# Shaping a minibinder against FMN reductase

A threonine sits on a loop of FMN reductase from Hyphomicrobiales, flanked by an arginine and a pair of serines, offering a hydroxyl for hydrogen bonding and a methyl group for packing. This loop was part of the site for an 81-residue minibinder. All structures and outcomes described here are computed predictions, unverified by experiment.

Target sequence: MTHRFQTVESADYRNGMARLAAAVNIVTTRTADGRFGFTASAVCSVSDAPATLLACINRTSSCFPAFDRARFFSVNTLAPSHEALSDLFGGKTSMTERFSSGRWVEGRTGVPVLEDALVSFECELANAFDEGTHRVLFGRVIDLRSSDQEAALLYYSRRYVAWNNS

Starting binder: SREEIREEMLEFHLKNLREIFEELVEEDPDITAEDLREIVDSMLDNYEEALLGVFSADEIAAAKAEFEAKAEEVLAEFLAR

Structure prediction before any mutation:
């Protein structure tokens, strides 16, 4: 038997992760049943050749059934003007309510894309695997759109922070 | 039908809960009853969220009660292992 280290307590982990400043994103998809999306900070670059990112979804999420079947999804990095939208997509709200706000347009693959996001990535699912309570989605980036927004919406110490590189 | 959709959503979420529990118990020897309980509570909240805008408040309350009762059975099964 191989010796294993005990993982940290969940509360300690959450407190530690609160100190890891992160960009705030909205991840979306579309199915025959409609548009789905959730607020996420667990997004990062994987490779630039081929262009690949990852995004994590909680397998208990109301969105998970849609993302379990998804071939395409978008990642929309938020600007400070989207703080209310971030709360909406991260709260206890219906999909109809979520998509009633924000300026959503149809991407190349039909998934919702936030037109005025700081940057949006339209992805084809390349791979996925489950780790604990989450699924890691690897997205091949097939389209990329930037707006003239200059400031980023970050999440740090359980608060939104606007950051401008000026 | 609406009833069929509700039943399919219930079955999907219970199956998903069981799969998550199987994987966590197998992969994390330090997982606690409280950890498993947090997952049930999270899924119950998310189940309610999935019903918003589609079902009435009374229908949602009934569906939540049914999901919670069945999820407690799943939790008890895994705690008895």
């Amino acid at each position: 038997m191989t010796h294993r280290f005990q993982t940290v307590e969940s509360a300690d982990y959450r407190n530690g992760m609160a100190r890891l400043a992160a960009a705030v994103n909205i991840v979306t998809t579309r199915t025959a049943d409609g548009r789905f999306g959730f607020t996420a900070s667990a997004v990062c670059s994987v490779s630039d050749a081929p262009a690949t990112l990852l995004a994590c979804i909680n397998r208990t999420s109301s969105c998970f059934p849609a993302f379990d079947r998804a071939r395409f999804f978008s990642v929309n990095t938020l600007a400070p003007s989207h703080e209310a939208l971030s709360d909406l997509f991260g709260g206890k709200t219906s999909m109809t309510e979520r998509f009633s706000s924000g300026r959503w347009v149809e991407g190349r693959t039909g998934v919702p894309v936030l037109e005025d996001a700081l940057v949006s990535f339209e992805c084809e699912l390349a791979n996925a695997f489950d780790e604990g309570t989450h699924r890691v989605l690897f997205g091949r980036v097939i389209d990329l759109r930037s707006s003239d927004q200059e400031a980023a919406l970050l999440y740090y110490s359980r608060r939104y922070v606007a950051w401008n590189n000026s | 039908s609406r009833e069929e959709i509700r039943e399919e959503m219930l079955e999907f979420h219970l199956k998903n809960l069981r799969e998550i529990f199987e994987e966590l118990v197998e992969e994390d020897p330090d997982i606690t009853a409280e950890d498993l309980r947090e997952i049930v509570d999270s899924m119950l909240d998310n189940y309610e969220e999935a019903l918003l805008g589609v079902f009435s408040a009374d229908e949602i309350a009934a569906a939540k009660a049914e999901f919670e009762a069945k999820a407690e059975e799943v939790l008890a099964e895994f705690l008895a292992r």

Initially, the binder's first helix lay against target Arg59, Phe64 and Pro65, while its second ran past target Thr60, Ser62 and Lys92. Each candidate carried mutations in the binder and was compared with the parent sequence, the best design up to that point.

## 1. Pro29→Arg and Asp30→Leu

The variant with Pro29→Arg and Asp30→Leu, modelled with the target, was seemingly a weaker binder. The original loop residues had grazed target Arg4 and Gln6, whereas the candidate could not be placed reliably. Either mutation could have been responsible.

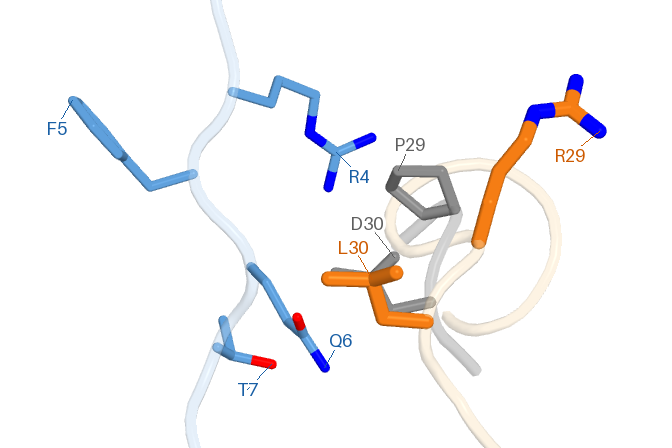
Pro29→Arg and Asp30→Leu near target Arg4 and Gln6, with old side chains gray, new ones orange and target residues blue. In every panel, a dashed line is a polar contact in that particular model; a bond that most other predictions lack is treated as absent in the text.

## 2. Ser42→Gln

Once Ser42→Gln was introduced, the predicted interaction remained about as strong. A hydrogen bond to target Thr60 gave way to one with target Asn58, apparently an even trade. Serine stayed.

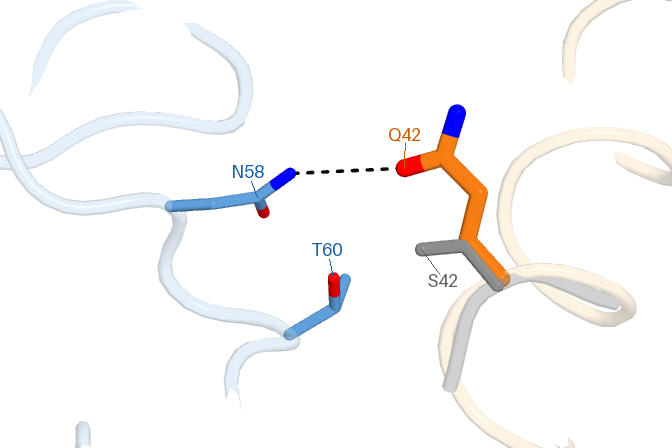
Ser42→Gln with target Asn58 and Thr60.

## 3. Ala50→Tyr

Ala50→Tyr was likely neutral for binding relative to the parent sequence. Like alanine, the ring only brushed target Ser62. Elsewhere, binder His13 gained packing against target Pro65, while binder Glu48 lost its salt bridge to target Lys92. Alanine was retained.

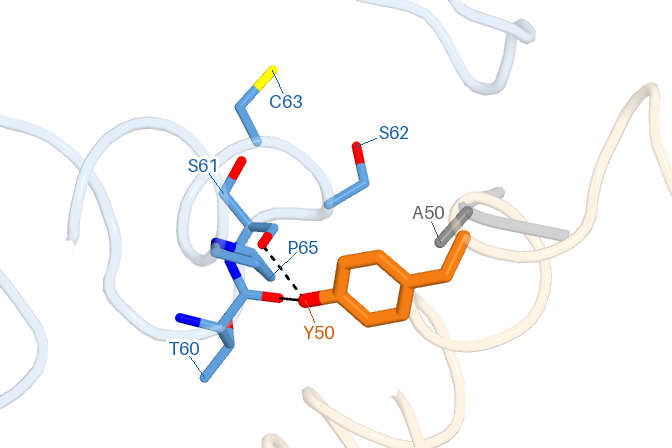
Ala50→Tyr beside target Ser62 and Pro65.

## 4. Asn46→Gly

Asn46→Gly was predicted to come out far ahead of the parent sequence, and was carried forward. On the second helix, asparagine had hydrogen-bonded to target Thr60 and rested against Thr60 and Ser61; glycine made only glancing contact. Lost bonds hardly explain a gain, but removing the side chain may have let the helix sit more comfortably against the target loop.

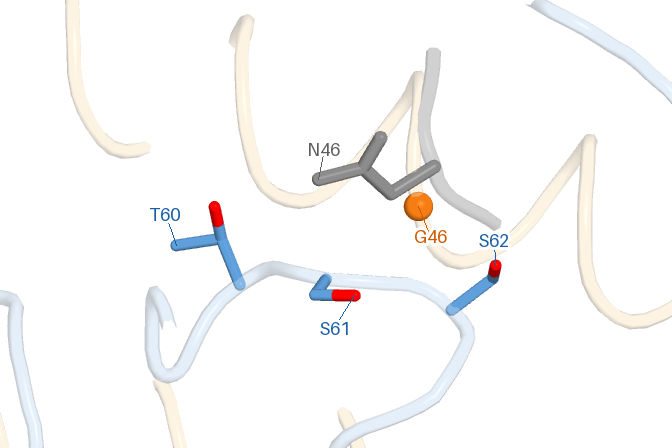
Asn46→Gly facing target Thr60, Ser61 and Ser62.

## 5. Pro29→Phe

Against the parent sequence, Pro29→Phe likely lost heavily on binding. The loop proline now nestled against target Arg4, which phenylalanine scarcely reached. Proline also restricts the backbone, so it may have helped hold the binder's loop in shape.

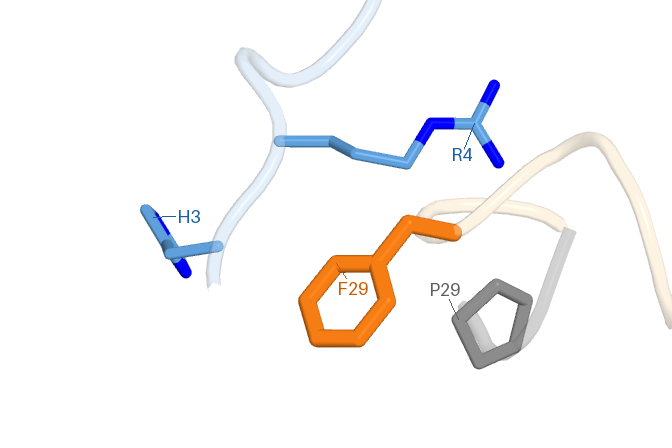
Pro29→Phe near target His3 and Arg4.

## 6. Met43→Tyr and Leu52→Gly

Modelled in the complex, the candidate with Met43→Tyr and Leu52→Gly appeared a far weaker binder. Methionine had leaned on target Thr60, and leucine on target Thr93 and Ser94. No dependable arrangement emerged afterwards; crowding by the ring and loss of leucine's packing were both plausible causes.

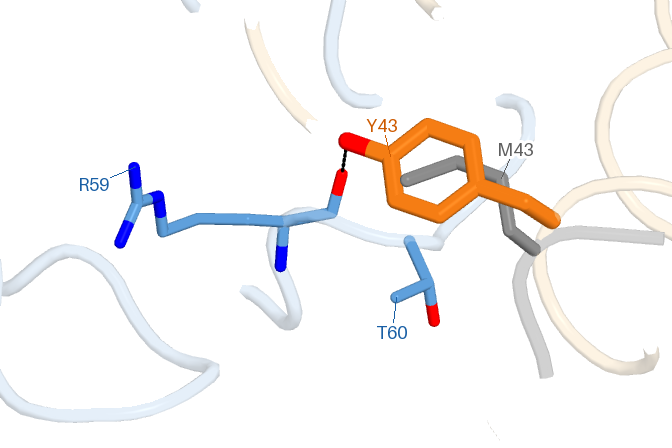
Met43→Tyr with target Arg59 and Thr60.

## 7. Met43→Ser

With Met43→Ser in place, the computed interaction strengthened, and the mutation was kept. Serine only skimmed target Thr60, where methionine had packed. Binder positions 43 and 46 lie about a helical turn apart, suggesting that this face of the helix benefited from leaving the threonine room.

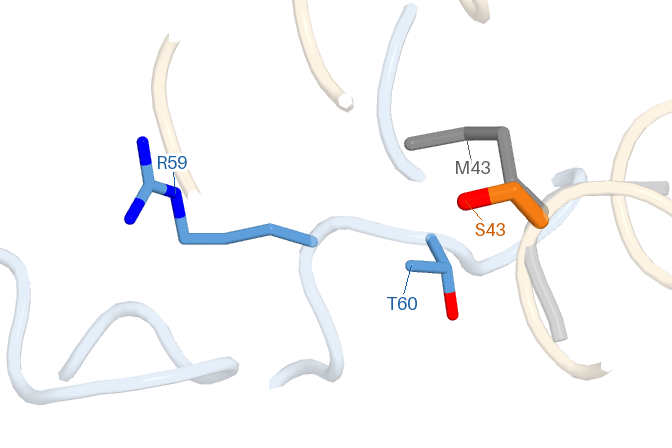
Met43→Ser beside target Arg59 and Thr60.

## 8. Glu49→Tyr

Glu49→Tyr was likely very detrimental to binding. Glutamate, on the second helix, had made a hydrogen bond to target Ser62 and a salt bridge to target Arg98. Tyrosine preserved only the packing against target Lys92, and binder Asp45 and Glu48 lost their salt bridges to that lysine. A neutral ring seemed a poor substitute for a carboxylate in this basic patch.

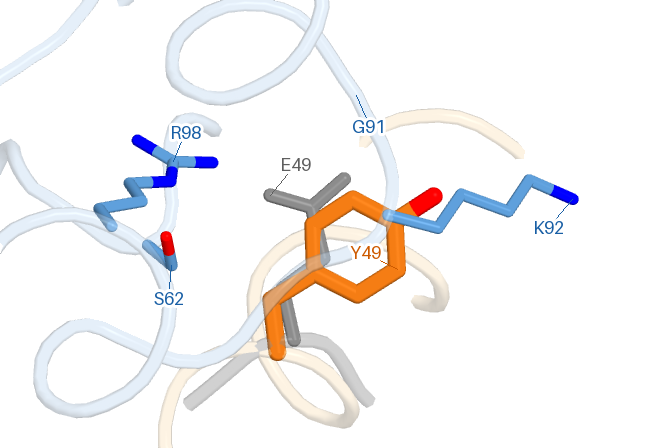
Glu49→Tyr among target Ser62, Lys92 and Arg98.

## 9. Ser43→Gln

Ser43→Gln was expected to finish far behind the parent sequence. Glutamine restored packing against target Thr60, and binder Leu24 gained contact with target Gly132. The longer side chain may have crowded the loop again, or buried an amide without a hydrogen-bonding partner.

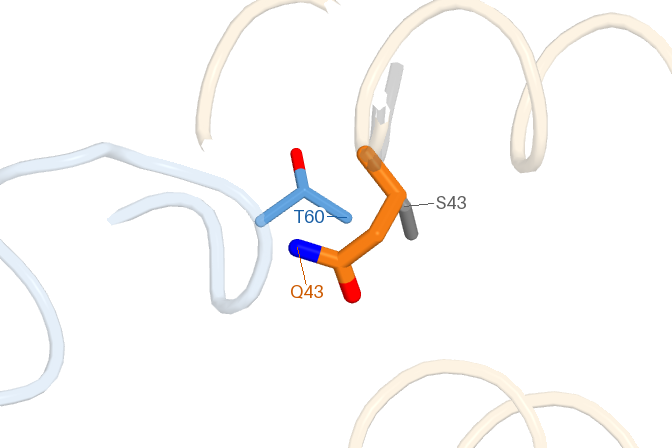
Ser43→Gln next to target Thr60.

## 10. Asp30→Leu and Gly46→Ala

Together, Asp30→Leu and Gly46→Ala likely lost on binding by a wide margin. The old residues had lightly touched target Gln6 and the Thr60 loop, respectively, and the candidate's placement was uncertain. Perhaps even a methyl group was too much at position 46, but Asp30→Leu had also appeared in an earlier candidate that could not be placed.

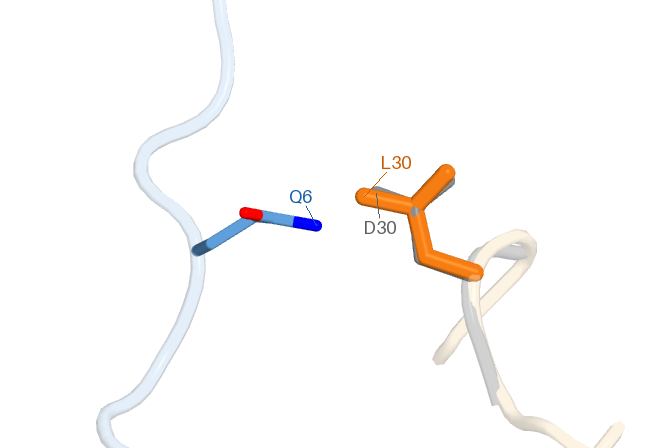
Asp30→Leu near target Gln6, with the variant laid onto the earlier design's pose.

## 11. Glu19→Lys and Glu48→Arg

In the model, the variant with Glu19→Lys and Glu48→Arg seemed about the same as a binder, and was not kept. Lysine put a positive charge near target Arg59, which glutamate had merely grazed. Arginine gave up position 48's packing and salt bridge with target Lys92. New packing, including binder Phe12 against target Asp68, may have compensated.

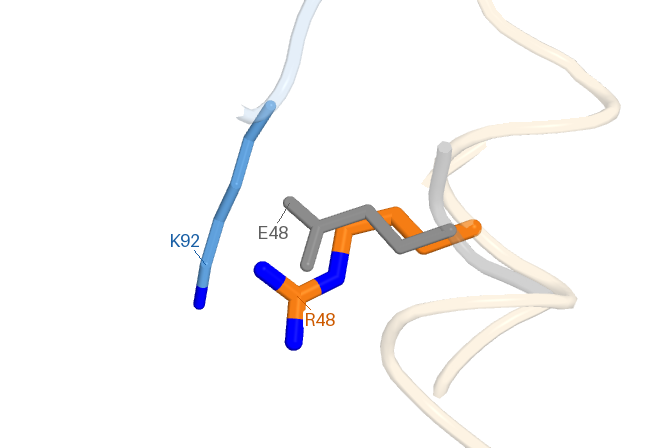
Glu48→Arg with target Lys92.

## 12. Ser42→Glu

After Ser42→Glu, predicted binding was essentially unaltered. Glutamate still lay against target Thr60 but lacked serine's hydrogen bond, suggesting that this bond was dispensable. The parent sequence stood.

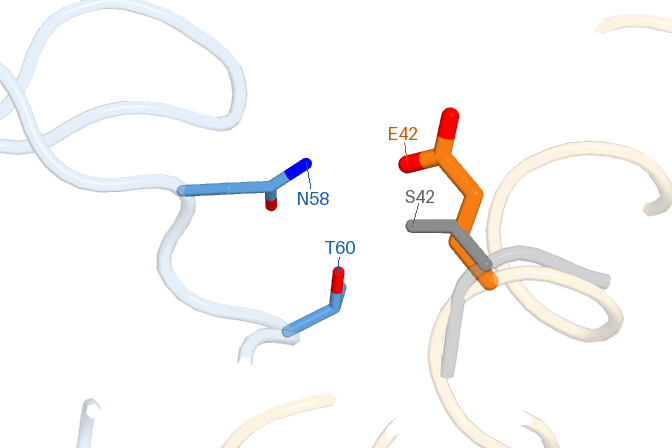
Ser42→Glu beside target Asn58 and Thr60.

## 13. Asn16→Gln and Arg37→Gln

Asn16→Gln with Arg37→Gln was likely beneficial for binding, and both were adopted. On the first helix, position 16 lost its hydrogen bond to target Arg59's backbone but stayed against target Phe64. Position 37 had no lasting contact before or after.

Meanwhile, binder Glu19 gained a salt bridge to target Arg59, and binder Phe12 and Ile20 gained packing against target Asp68 and Thr133, respectively. The first helix may have settled better, though neither mutation could be credited alone.

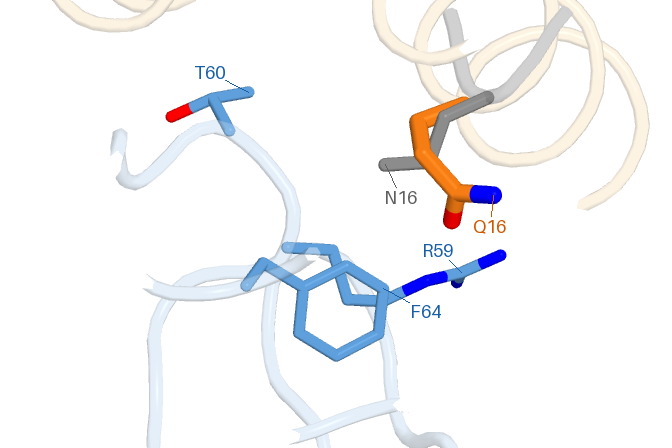
Asn16→Gln with target Arg59, Thr60 and Phe64.

## 14. Asp35→Leu and Glu49→Lys

The pairing of Asp35→Leu and Glu49→Lys was predicted to fall far behind the parent sequence. Aspartate had hydrogen-bonded to target Ser10, and glutamate had engaged target Ser62, Lys92 and Arg98. The candidate found no convincing binding position. Charge repulsion at position 49 was a reasonable suspect, although it was not isolated.

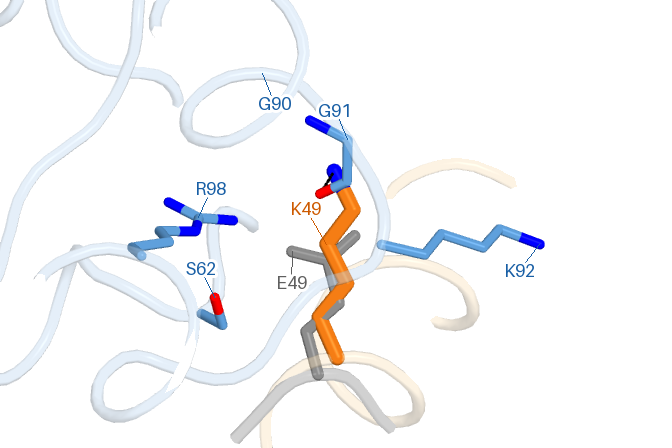
Glu49→Lys among target Ser62, Lys92 and Arg98.

## 15. Ile5→Tyr and Glu27→Gln

Against the parent sequence, Ile5→Tyr with Glu27→Gln likely won on binding, and both went forward. Position 5 made no persistent contact either way. Position 27 went from brushing target Arg4 to a backbone hydrogen bond with it, while binder Asp35 lost its bond to target Ser10. Removing a negative charge near target Glu131 may have helped, but the mutations' effects could not be separated.

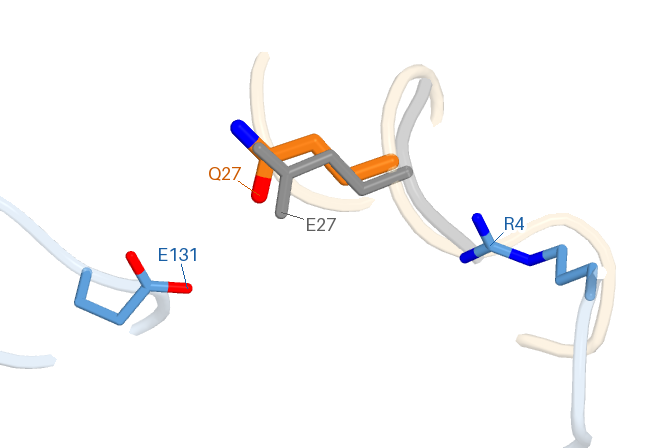
Glu27→Gln with target Arg4 and Glu131.

## 16. Asp45→Glu and Ala50→Trp

The modelled variant with Asp45→Glu and Ala50→Trp looked like a weaker binder. Despite keeping the charge, glutamate lost aspartate's packing and salt bridge with target Lys92. Tryptophan, like alanine, hardly met target Ser62. Binder Tyr5 gained a hydrogen bond to target Asp33, but binder Gln27 lost its bond to target Arg4. The losses may have outweighed the gains.

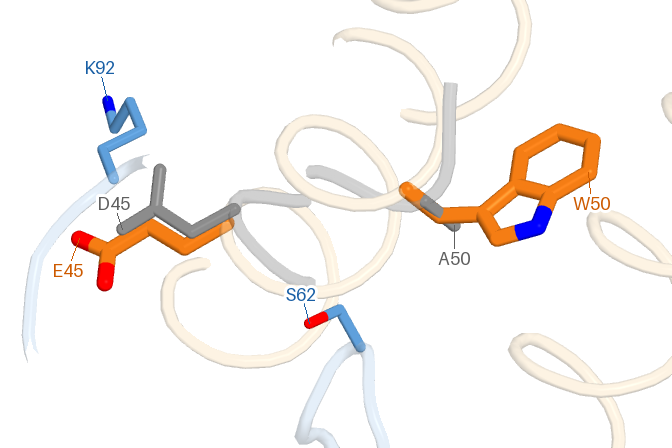
Asp45→Glu and Ala50→Trp with target Ser62 and Lys92.

## 17. Met9→Ile and Ser43→Met

Once Met9→Ile and Ser43→Met were introduced, the predicted interaction weakened. Isoleucine maintained position 9's packing against target Pro65. Methionine again pressed on target Thr60, and binder Ile20 lost its packing with target Thr133. This fitted a preference for a small residue at 43, though isoleucine may have contributed.

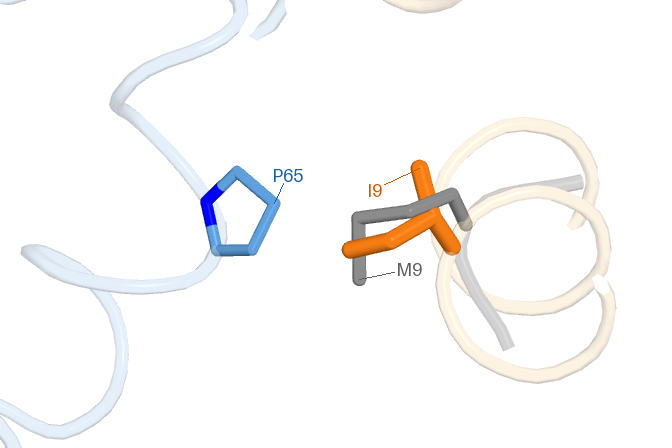
Met9→Ile beside target Pro65.

## 18. Glu23→Asp

Glu23→Asp was expected to come out about level with the parent sequence. The shorter first-helix side chain kept the salt bridge to target Arg59 and avoided the like charge of target Asp130. Binder Gln27 lost its bond to target Arg4, perhaps cancelling any benefit. Glutamate stayed.

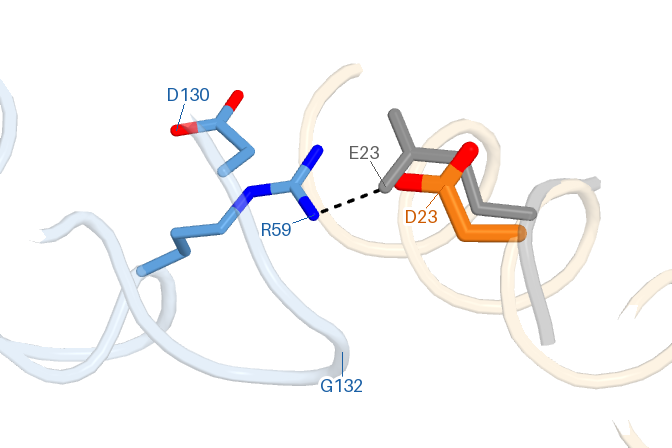
Glu23→Asp with target Arg59, Asp130 and Gly132.

## What this target wants

The best design was candidate 15, predicted to bind far better than the start, with a confidently modelled interface. It carried Ile5→Tyr, Asn16→Gln, Glu27→Gln, Arg37→Gln, Met43→Ser and Asn46→Gly.

Final binder: SREEYREEMLEFHLKQLREIFEELVEQDPDITAEDLQEIVDSSLDGYEEALLGVFSADEIAAAKAEFEAKAEEVLAEFLAR

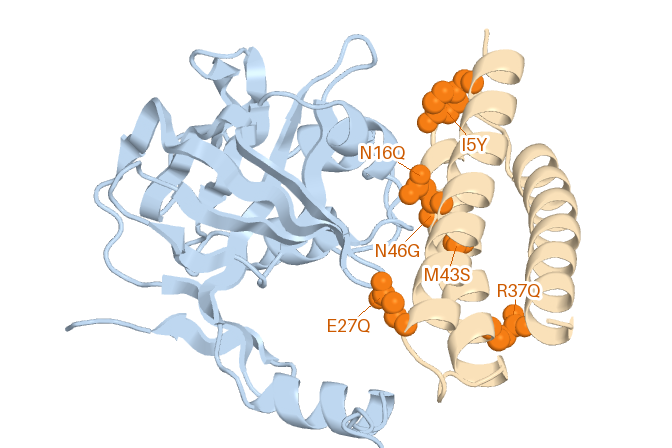
The final complex, with the target pale blue, the binder pale orange and side chains that differ from the start as orange spheres.

Above all, the predictions favored small residues opposite target Thr60: glycine at binder position 46 and serine at 43. Further along, they favored acids facing the target's basic patch, most clearly binder Glu49 against target Ser62, Lys92 and Arg98, and more tentatively binder Asp45. Binder positions 42, 48 and 50 appeared more tolerant.

On the binder's first helix, hydrophobic Met9 and Phe12, joined by Gln16, covered the target's Phe64 and Pro65 patch. Binder Glu19, Ile20 and either acid at 23 surrounded target Arg59. At the edges, binder Gln27 and Pro29 held target Arg4, while binder Leu52 rested on target Thr93 and Ser94.

The predictions discouraged bulk at binder positions 43 and 46, removing the acid at 49, and replacing the loop proline at 29. Around the target's threonine, they favored leaving space over adding contacts.